Mutating a nanobody against a DUF3037 domain-containing protein

The starting design is a 126-residue nanobody (VHH): QVQLQESGGGLVQPGSSLRLSCAASGFIFDVFAMHWVRQAPGKGPEWVSIINWRGSYTNYATSVKGRFSISRDNPSKTLYLQMNSLRPEDSAVYYCARGPGFTPNGGPGLLYLQYRGQGTQVTVSS

Its target is a DUF3037 domain-containing protein, or possibly one domain of it: MTAVTPRLSYQYVVLRCVPRVDREEFVNVGVVLYCEATGFLQGAWHVDRERLRAFAPGLDLDQVCDALEFVEGVCAGDERAGAVAGQPLGQRFGFLKAPRSTVLQPGPVHGGLTRDPARQLERLVEQLVS

A model of the two together, with the target as the first chain:
Amino acid sequence: MTAVTPRLSYQYVVLRCVPRVDREEFVNVGVVLYCEATGFLQGAWHVDRERLRAFAPGLDLDQVCDALEFVEGVCAGDERAGAVAGQPLGQRFGFLKAPRSTVLQPGPVHGGLTRDPARQLERLVEQLVS
Amino acid sequence: QVQLQESGGGLVQPGSSLRLSCAASGFIFDVFAMHWVRQAPGKGPEWVSIINWRGSYTNYATSVKGRFSISRDNPSKTLYLQMNSLRPEDSAVYYCARGPGFTPNGGPGLLYLQYRGQGTQVTVSS
């Protein structure tokens, strides 16, 4: 008798580097995945400095990386996230998926089913960011 | 498939140093945070340290802060733990792990370590 790992509902957003909101141009720099059933809230990040410099020559890439470290702290619930760190996982994901006026913005929320949220996060970063 | 292989453990005296290594393969190493976790006999897993994807953020359990140092070499897909001033209470099997970016202050609930290796034994005794 073999137990089949159930398919679990998850949500994700892609994080976009948006140097100028008015131009509606962006480059994907990360993914955040939330799976309530497993208590999974994690992201994966990729900053291609050559691509971003070509895309937006005046962009402060350290600011982009610092913004991603803040998002990483929110996912983790650690001191990098300040007051947000104390919130439950779902509320922290809610914070991350909300629009903000910053260089780093979430894309639309997407959903799906997976047997392995960690593996799904890896697939998403390969497909959408790398 | 994700593979993590720890090495560098051994039997040492109190006050000694050891450097643990973790060779990673089967995933994109430099987009994820990495952790060290340890487990002593008869105890649950204890989180030791985190390093973020690019190595710019690290954090440590209070019990090891100031004595242990985590690092990574992304080109060689290798994670390290430098352990100085070892104590008998540091004796444990040490695992590297890919997991969420969490801290010891994230609560006792859902510490999710996605993948870990088979571990390397560290024994500190006189």
């Amino acid at each position: 008798m073999t137990a089949v790992t159930p398919r679990l509902s998850y949500q994700y957003v892609v994080l976009r580097c948006v140097p100028r909101v008015d131009r509606e141009e962006f480059v994907n720099v990360g993914v955040v995945l939330y799976c309530e059933a497993t208590g999974f809230l994690q992201g994966a990040w990729h900053v291609d400095r050559e691509r971003l410099r070509a895309f937006a020559p005046g962009l402060d890439l350290d600011q982009v990386c610092d913004a991603l470290e803040f998002v990483e702290g929110v996912c983790a619930g650690d001191e990098r996230a300040g007051a947000v760190a104390g919130q439950p996982l779902g509320q922290r994901f809610g914070f991350l998926k909300a629009p903000r006026s910053t260089v780093l913005q979430p894309g639309p929320v997407h959903g799906g089913l997976t047997r392995d949220p960690a593996r799904q996060l890896e697939r998403l970063v390969e497909q959408l960011v790398s | 498939q994700v593979q993590l292989q720890e090495s560098g453990g051994g039997l040492v005296q109190p006050g000694s140093s050891l450097r643990l290594s973790c060779a990673a393969s089967g995933f994109i190493f430099d987009v994820f945070a990495m952790h060290w976790v340890r487990q002593a006999p008869g105890k649950g897993p204890e989180w030791v340290s985190i390093i973020n994807w690019r190595g710019s953020y690290t954090n440590y359990a209070t019990s090891v802060k100031g004595r242990f140092s985590i690092s990574r070499d992304n080109p060689s897909k290798t994670l390290y733990l430098q352990m100085n001033s070892l104590r008998p209470e540091d004796s444990a099997v040490y695992y590297c792990a890919r997991g969420p970016g969490f801290t010891p202050n994230g609560g006792p609930g859902l510490l999710y370590l996605q993948y870990r290796g088979q571990g390397t034994q560290v024994t500190v005794s006189s």

All structures and outcomes here come from computation, not from experiment. Residues are numbered sequentially along each chain, not by an antibody scheme.

The nanobody starts out touching the target with all three CDR loops. In CDR1, I28 lies against target E126, V31 against target A44 and W45, and F32 against target A44, L121 and E122. CDR2 faces an acidic stretch, where W53 rests on target W45, L68, E69 and E72, and R54 forms salt bridges with target D66 and E69. In CDR3, R98 pairs with target E122, and Y115 hydrogen-bonds to target D116. Each step mutates the incumbent, the best design so far, and is compared with it.

Step 1. How would binding shift if the binder took on G101N in CDR3? Result: It is predicted to weaken. Glycine only grazes target A76, whereas asparagine lies against target W45 and the binder shifts. A side chain here may be hard to fit without moving the loop. The starting design remains the incumbent.

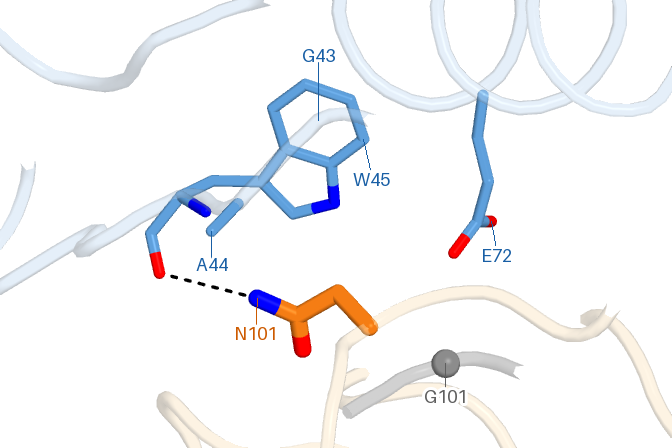
G101N near target G43, A44, W45 and E72, with the old binder laid onto the new pose (old side chain gray, new orange, target residues blue). Here and below, any dashes link polar atoms that lie close in one sampled model; only those that persist from model to model count as bonds in the text.

Step 2. How does N52Y in CDR2 rate as a modification? Result: Very harmful, by prediction. Asparagine hydrogen-bonds to target E72, while with tyrosine the binder cannot be placed reliably. The ring is probably too bulky for a site that suits a short polar group, and N52 stays.

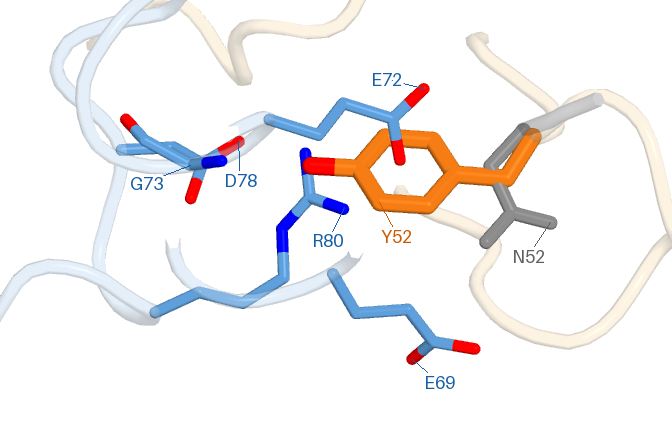
N52Y laid onto the earlier pose, with target E69, E72, G73, D78 and R80.

Step 3. What would you expect if W53I were applied to CDR2? Result: Expect far weaker binding. Tryptophan spans target W45, L68, E69 and E72, and isoleucine yields no dependable model of the complex. A small branched side chain presumably cannot cover the same surface. The mutation is dropped.

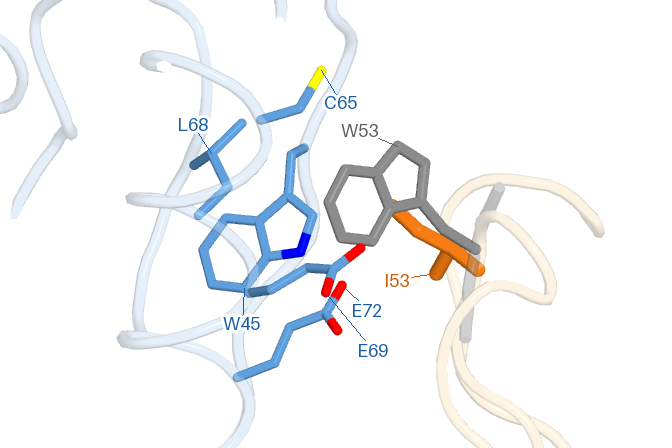
W53I with target W45, C65, L68, E69 and E72.

Step 4. Does I28P in CDR1 make the binder stick better? Result: No, predicted binding is much worse. Isoleucine rests on target E126, but proline only brushes target V47, and the binder sits differently. Proline restricts the backbone and may reshape the loop. The incumbent stands.

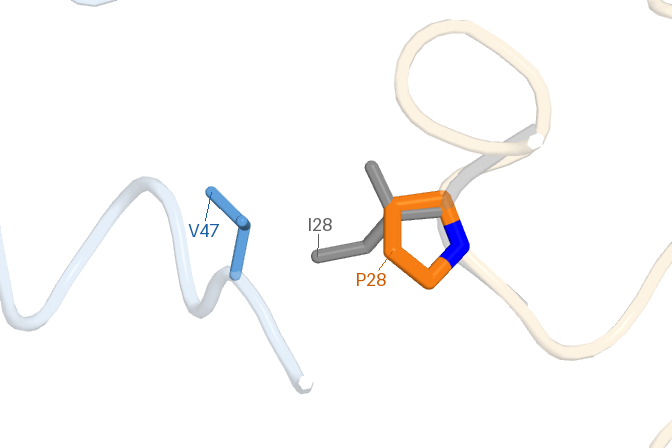
I28P beside target V47, with the old binder laid onto the new pose.

Step 5. How would binding change with F32R in CDR1? Result: It is predicted to weaken sharply. Phenylalanine contacts target A44, L121 and E122, while the arginine variant finds no convincing placement. Although a glutamate is nearby, the alanine and leucine probably make this a poor place to bury a charge. F32 is retained.

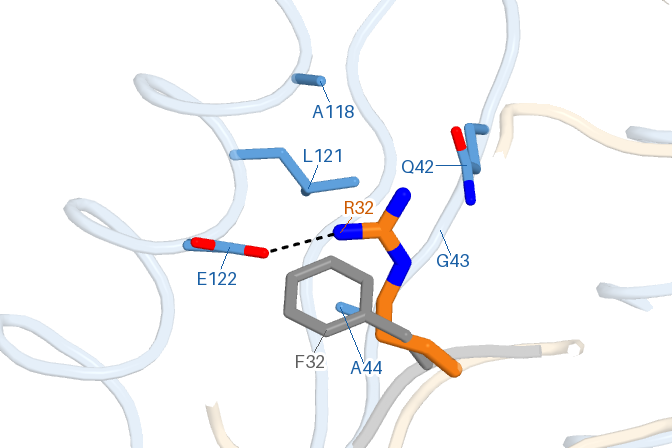
F32R with target Q42, G43, A44, A118, L121 and E122.

Step 6. How would you rate P104A in CDR3? Result: Beneficial, by prediction. Proline has no consistent target contact, whereas alanine makes a backbone-to-backbone hydrogen bond with target A76. Binder P100 also gains contact with target F40. Replacing proline frees a backbone NH and loosens the loop, either of which could allow the new bond. This variant becomes the incumbent.

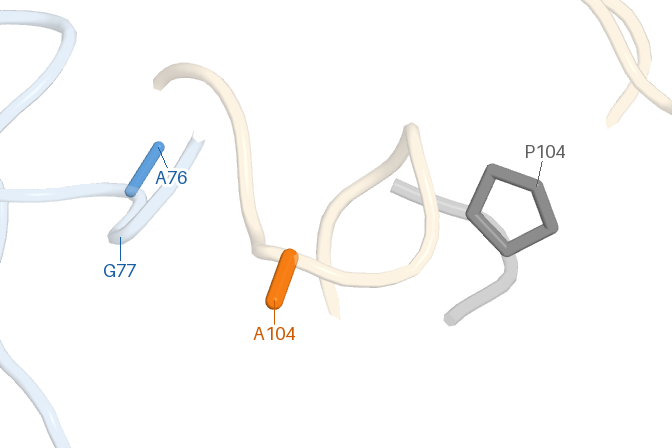
P104A near target A76 and G77, with the old binder laid onto the new pose.

Step 7. What would you expect from A104F at the same position? Result: Expect much weaker binding. The backbone bond to target A76 gives way to glancing contact with A76 and G77, and binder G101 loses its backbone hydrogen bond to target Q42. The large ring may keep the loop from lying close. A104 stays.

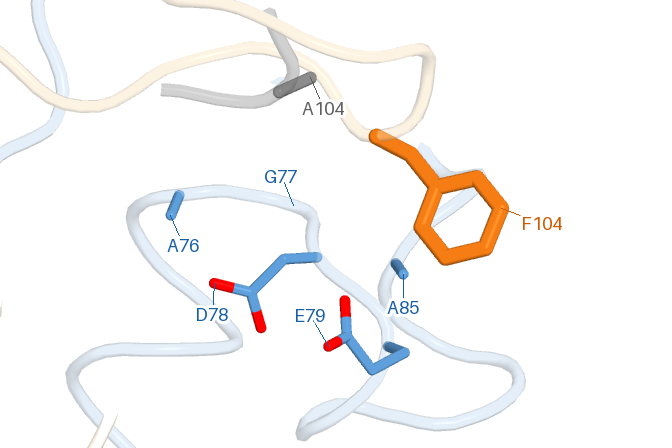
A104F with target A76, G77, D78, E79 and A85.

Step 8. Does Y57R in CDR2 improve the binder's hold? Result: No, predicted binding stays roughly where it was. Tyrosine hydrogen-bonds to target E79 and lies against E79 and R80. Arginine instead forms salt bridges with target E69, E72 and D78 and bonds to the E69 backbone, but it approaches the positive target R80. Binder W53 also trades target E69 and E72 for V47. Gains and losses seem to cancel, and the incumbent keeps Y57.

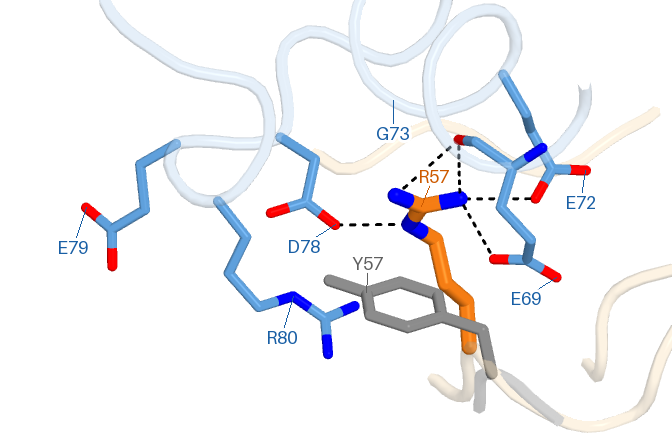
Y57R with target E69, E72, G73, D78, E79 and R80.

Step 9. How would binding shift with W53I now that the binder carries A104? Result: It is again predicted to weaken greatly. Without the indole across target W45, L68, E69 and E72, no reliable complex emerges. The CDR3 change apparently cannot make up for this loss in CDR2, so W53 remains.

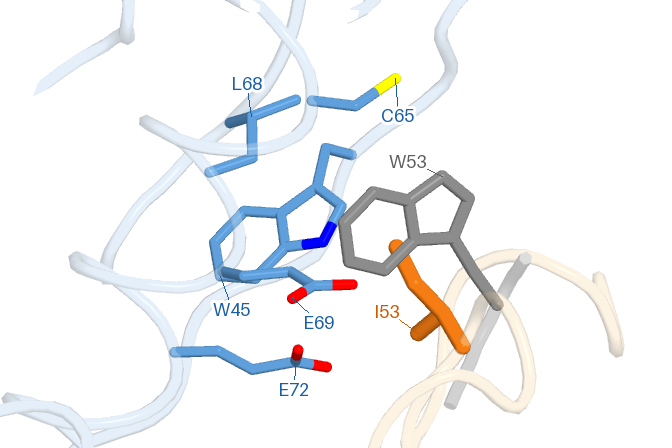
W53I among target W45, C65, L68, E69 and E72.

Step 10. How does T103P/G107E in CDR3 rate? Result: Favorable, according to the prediction. Position 103 skims target Q42 and A76 before and after, and position 107 has no lasting contact either way. Binder P100 moves from target F40 to E122. These contacts do not clearly explain the gain. A change in loop shape is possible, but neither mutation can be credited alone. Both enter the incumbent.

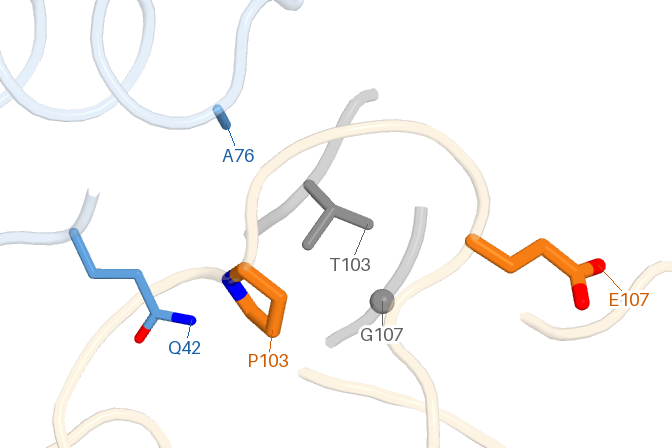
T103P/G107E with target Q42 and A76.

Step 11. What would you expect if CDR2 received Y57E? Result: Expect far weaker binding. Tyrosine lies along target D78, E79 and R80 and hydrogen-bonds to E79, while glutamate leaves the binder without a trustworthy placement. Since arginine is tolerated here, repulsion from the acidic patch is a likelier cause than loss of the ring alone. The mutation is discarded.

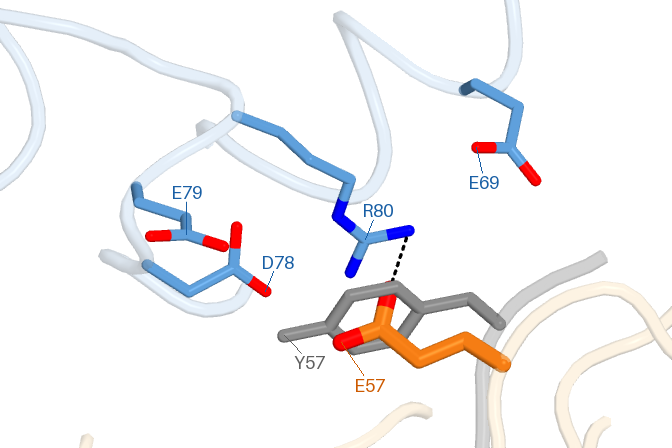
Y57E with target E69, D78, E79 and R80.

Step 12. Does I28T/V31T in CDR1 make the binder stick better? Result: No, computed binding is much worse. In the incumbent, both residues rest on target H46. T28 hardly reaches it, and T31 lies against target W45 instead. Binder W53 loses target E69 and E72, and binder P100 swaps target E122 for Q42. Added polarity may unsettle the loop, though the two effects cannot be separated. Neither mutation is kept.

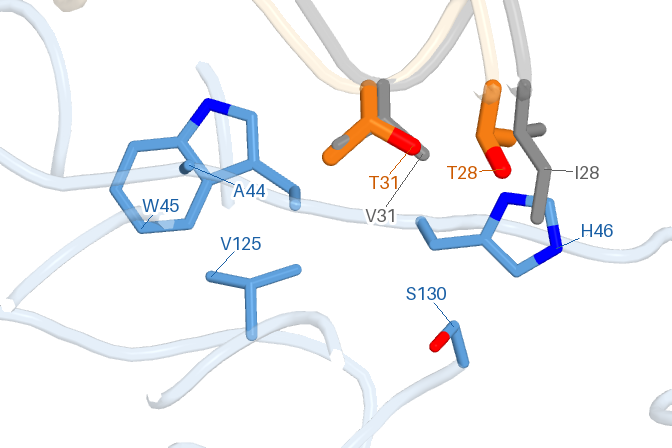
I28T/V31T with target A44, W45, H46, V125 and S130.

Step 13. How would binding respond to I28F? Result: It is predicted to fall steeply. Isoleucine contacts target H46, but phenylalanine finds no stable partner. Binder R54 also loses its packing against target E69, as does binder P100 against target E122. Being nonpolar seems insufficient here without a matching shape. I28 stays.

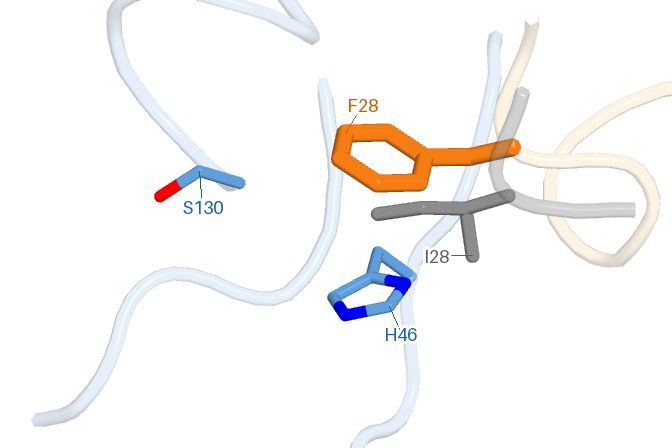
I28F with target H46 and S130.

Step 14. How would you rate W53M in CDR2? Result: Very harmful, by prediction. Tryptophan covers target W45, C65, L68, E69 and E72, while methionine gives no credible bound arrangement. A flexible nonpolar chain fails as the branched one does, suggesting that the broad, flat ring is what matters. The incumbent is unchanged.

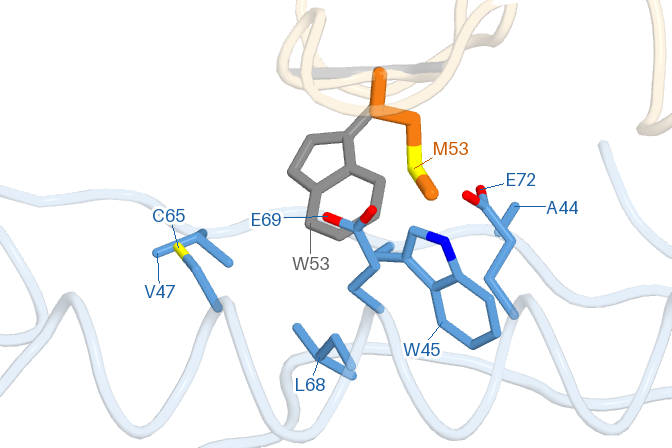
W53M laid onto the earlier pose, with target residues including W45, C65, L68, E69 and E72.

Step 15. What would you expect from P108E in CDR3? Result: Expect stronger binding. Proline makes no persistent target contact, and glutamate only brushes target Q42. So light a touch does not explain the gain, which might instead come from a change in the loop's conformation. E108 joins the incumbent.

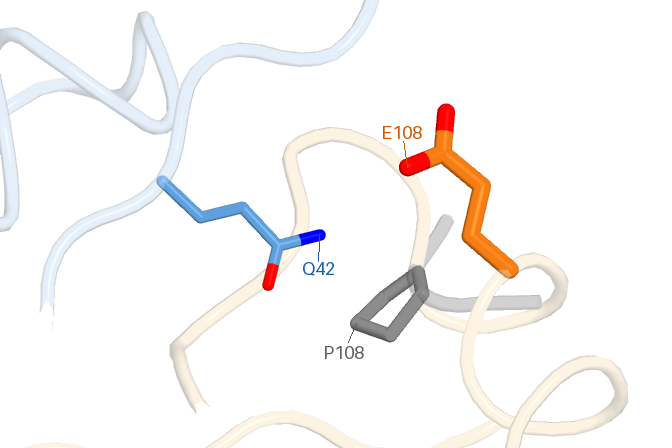
P108E beside target Q42, with the old binder laid onto the new pose.

Step 16. Does I28F/V31S in CDR1 tighten the binder's hold? Result: No, predicted binding is far worse. Both positions leave target H46: F28 meets target S130, and S31 hydrogen-bonds to the backbone of target W45 through its own backbone and side chain. The binder shifts, its P100 trades target A118 for Q42, its R54 loses packing against target E69, and its G101 loses the bond to target Q42. The new contacts apparently do not repay these losses, and the pair is dropped.

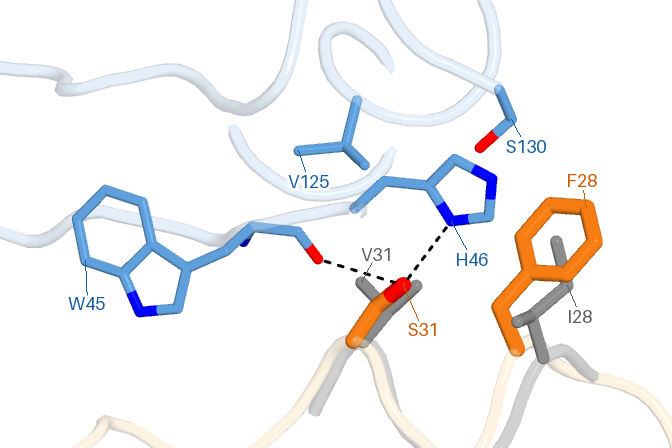
I28F/V31S with target W45, H46, V125 and S130.

Step 17. How would binding shift with V31S alone? Result: It is predicted to weaken greatly. Serine again exchanges contact with target H46 for hydrogen bonds to the target W45 backbone, and the binder moves. Its F32, R98 and P100 gain packing against target A44, E122 and Q42 respectively. However, its N52 no longer nestles against target E72, and its Y57 loses target D78 and the bond to E79. Serine alone thus does harm, perhaps by pulling CDR2 out of position. V31 stays.

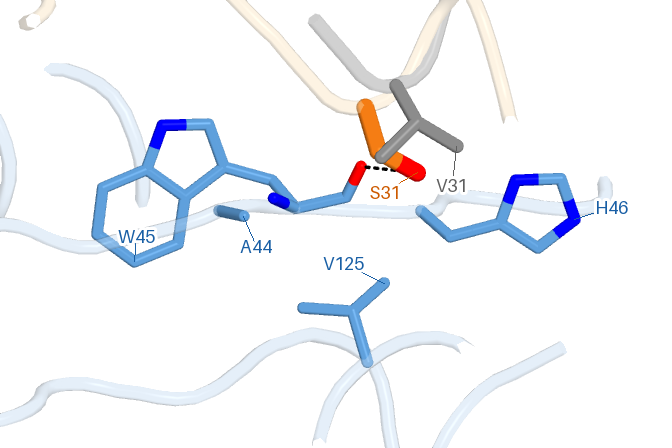
V31S with target A44, W45, H46 and V125.

Step 18. How does Y115F in CDR3 rate? Result: Strongly unfavorable, by prediction. In the incumbent, tyrosine only grazes target R119 and E122, and phenylalanine keeps no regular contact. The hydroxyl appears to matter, but these faint contacts do not account for so large a loss. Y115 is retained.

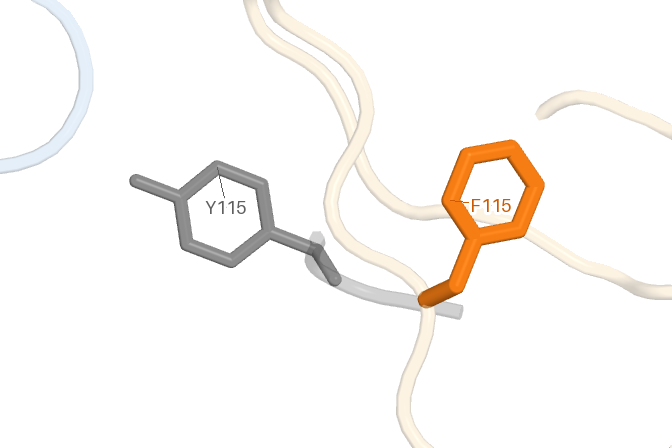
Y115F with the old binder laid onto the new pose and no target residue near enough to draw.

The best design carries T103P/P104A/G107E/P108E. It has a confidently modelled interface and is predicted to bind far better than the start.

Final sequence: QVQLQESGGGLVQPGSSLRLSCAASGFIFDVFAMHWVRQAPGKGPEWVSIINWRGSYTNYATSVKGRFSISRDNPSKTLYLQMNSLRPEDSAVYYCARGPGFPANGEEGLLYLQYRGQGTQVTVSS

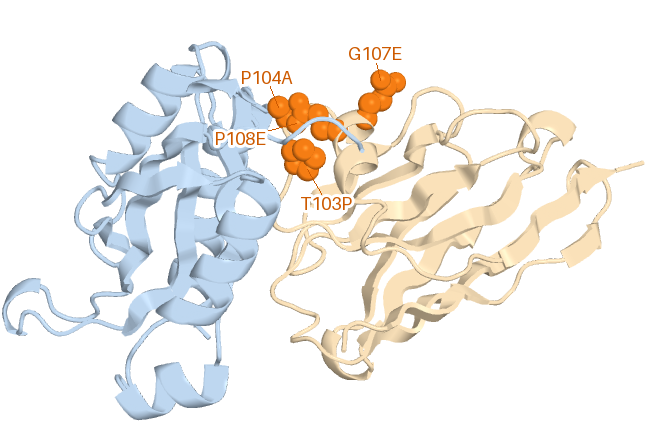
The whole final complex, with the target pale blue, the binder pale orange and side chains that differ from the start as orange spheres.

What does this target want from a binder? The predictions favor a CDR2 matched to the target's acidic helix. Binder W53 lays a broad aromatic ring across that helix and target W45, the short polar N52 and S56 hydrogen-bond to its glutamates, and the positive R54 pairs with target D66 and E69. Binder Y57 covers target D78 to R80, and arginine does about as well in its place. In CDR1, the favored residues are the branched, nonpolar I28 and V31 against target H46, and the aromatic F32 against target E122.

In CDR3, the favored design keeps R98 paired with target E122, P100 and Y112 on target A118, the G101 backbone bonded to target Q42, and F102 on target E72. All the predicted gains arise in this loop: a small alanine at 104 beside target A76, the T103P/G107E pair, and glutamate at 108.

The predictions argue against aliphatic replacements at binder position 53, bulky rings at 28, 52 or 104, proline at 28, serine at 31, arginine at 32, negative charge at 57, asparagine at 101 and removal of the hydroxyl at 115. They also suggest that a new hydrogen bond or salt bridge is worth little when it displaces contacts elsewhere.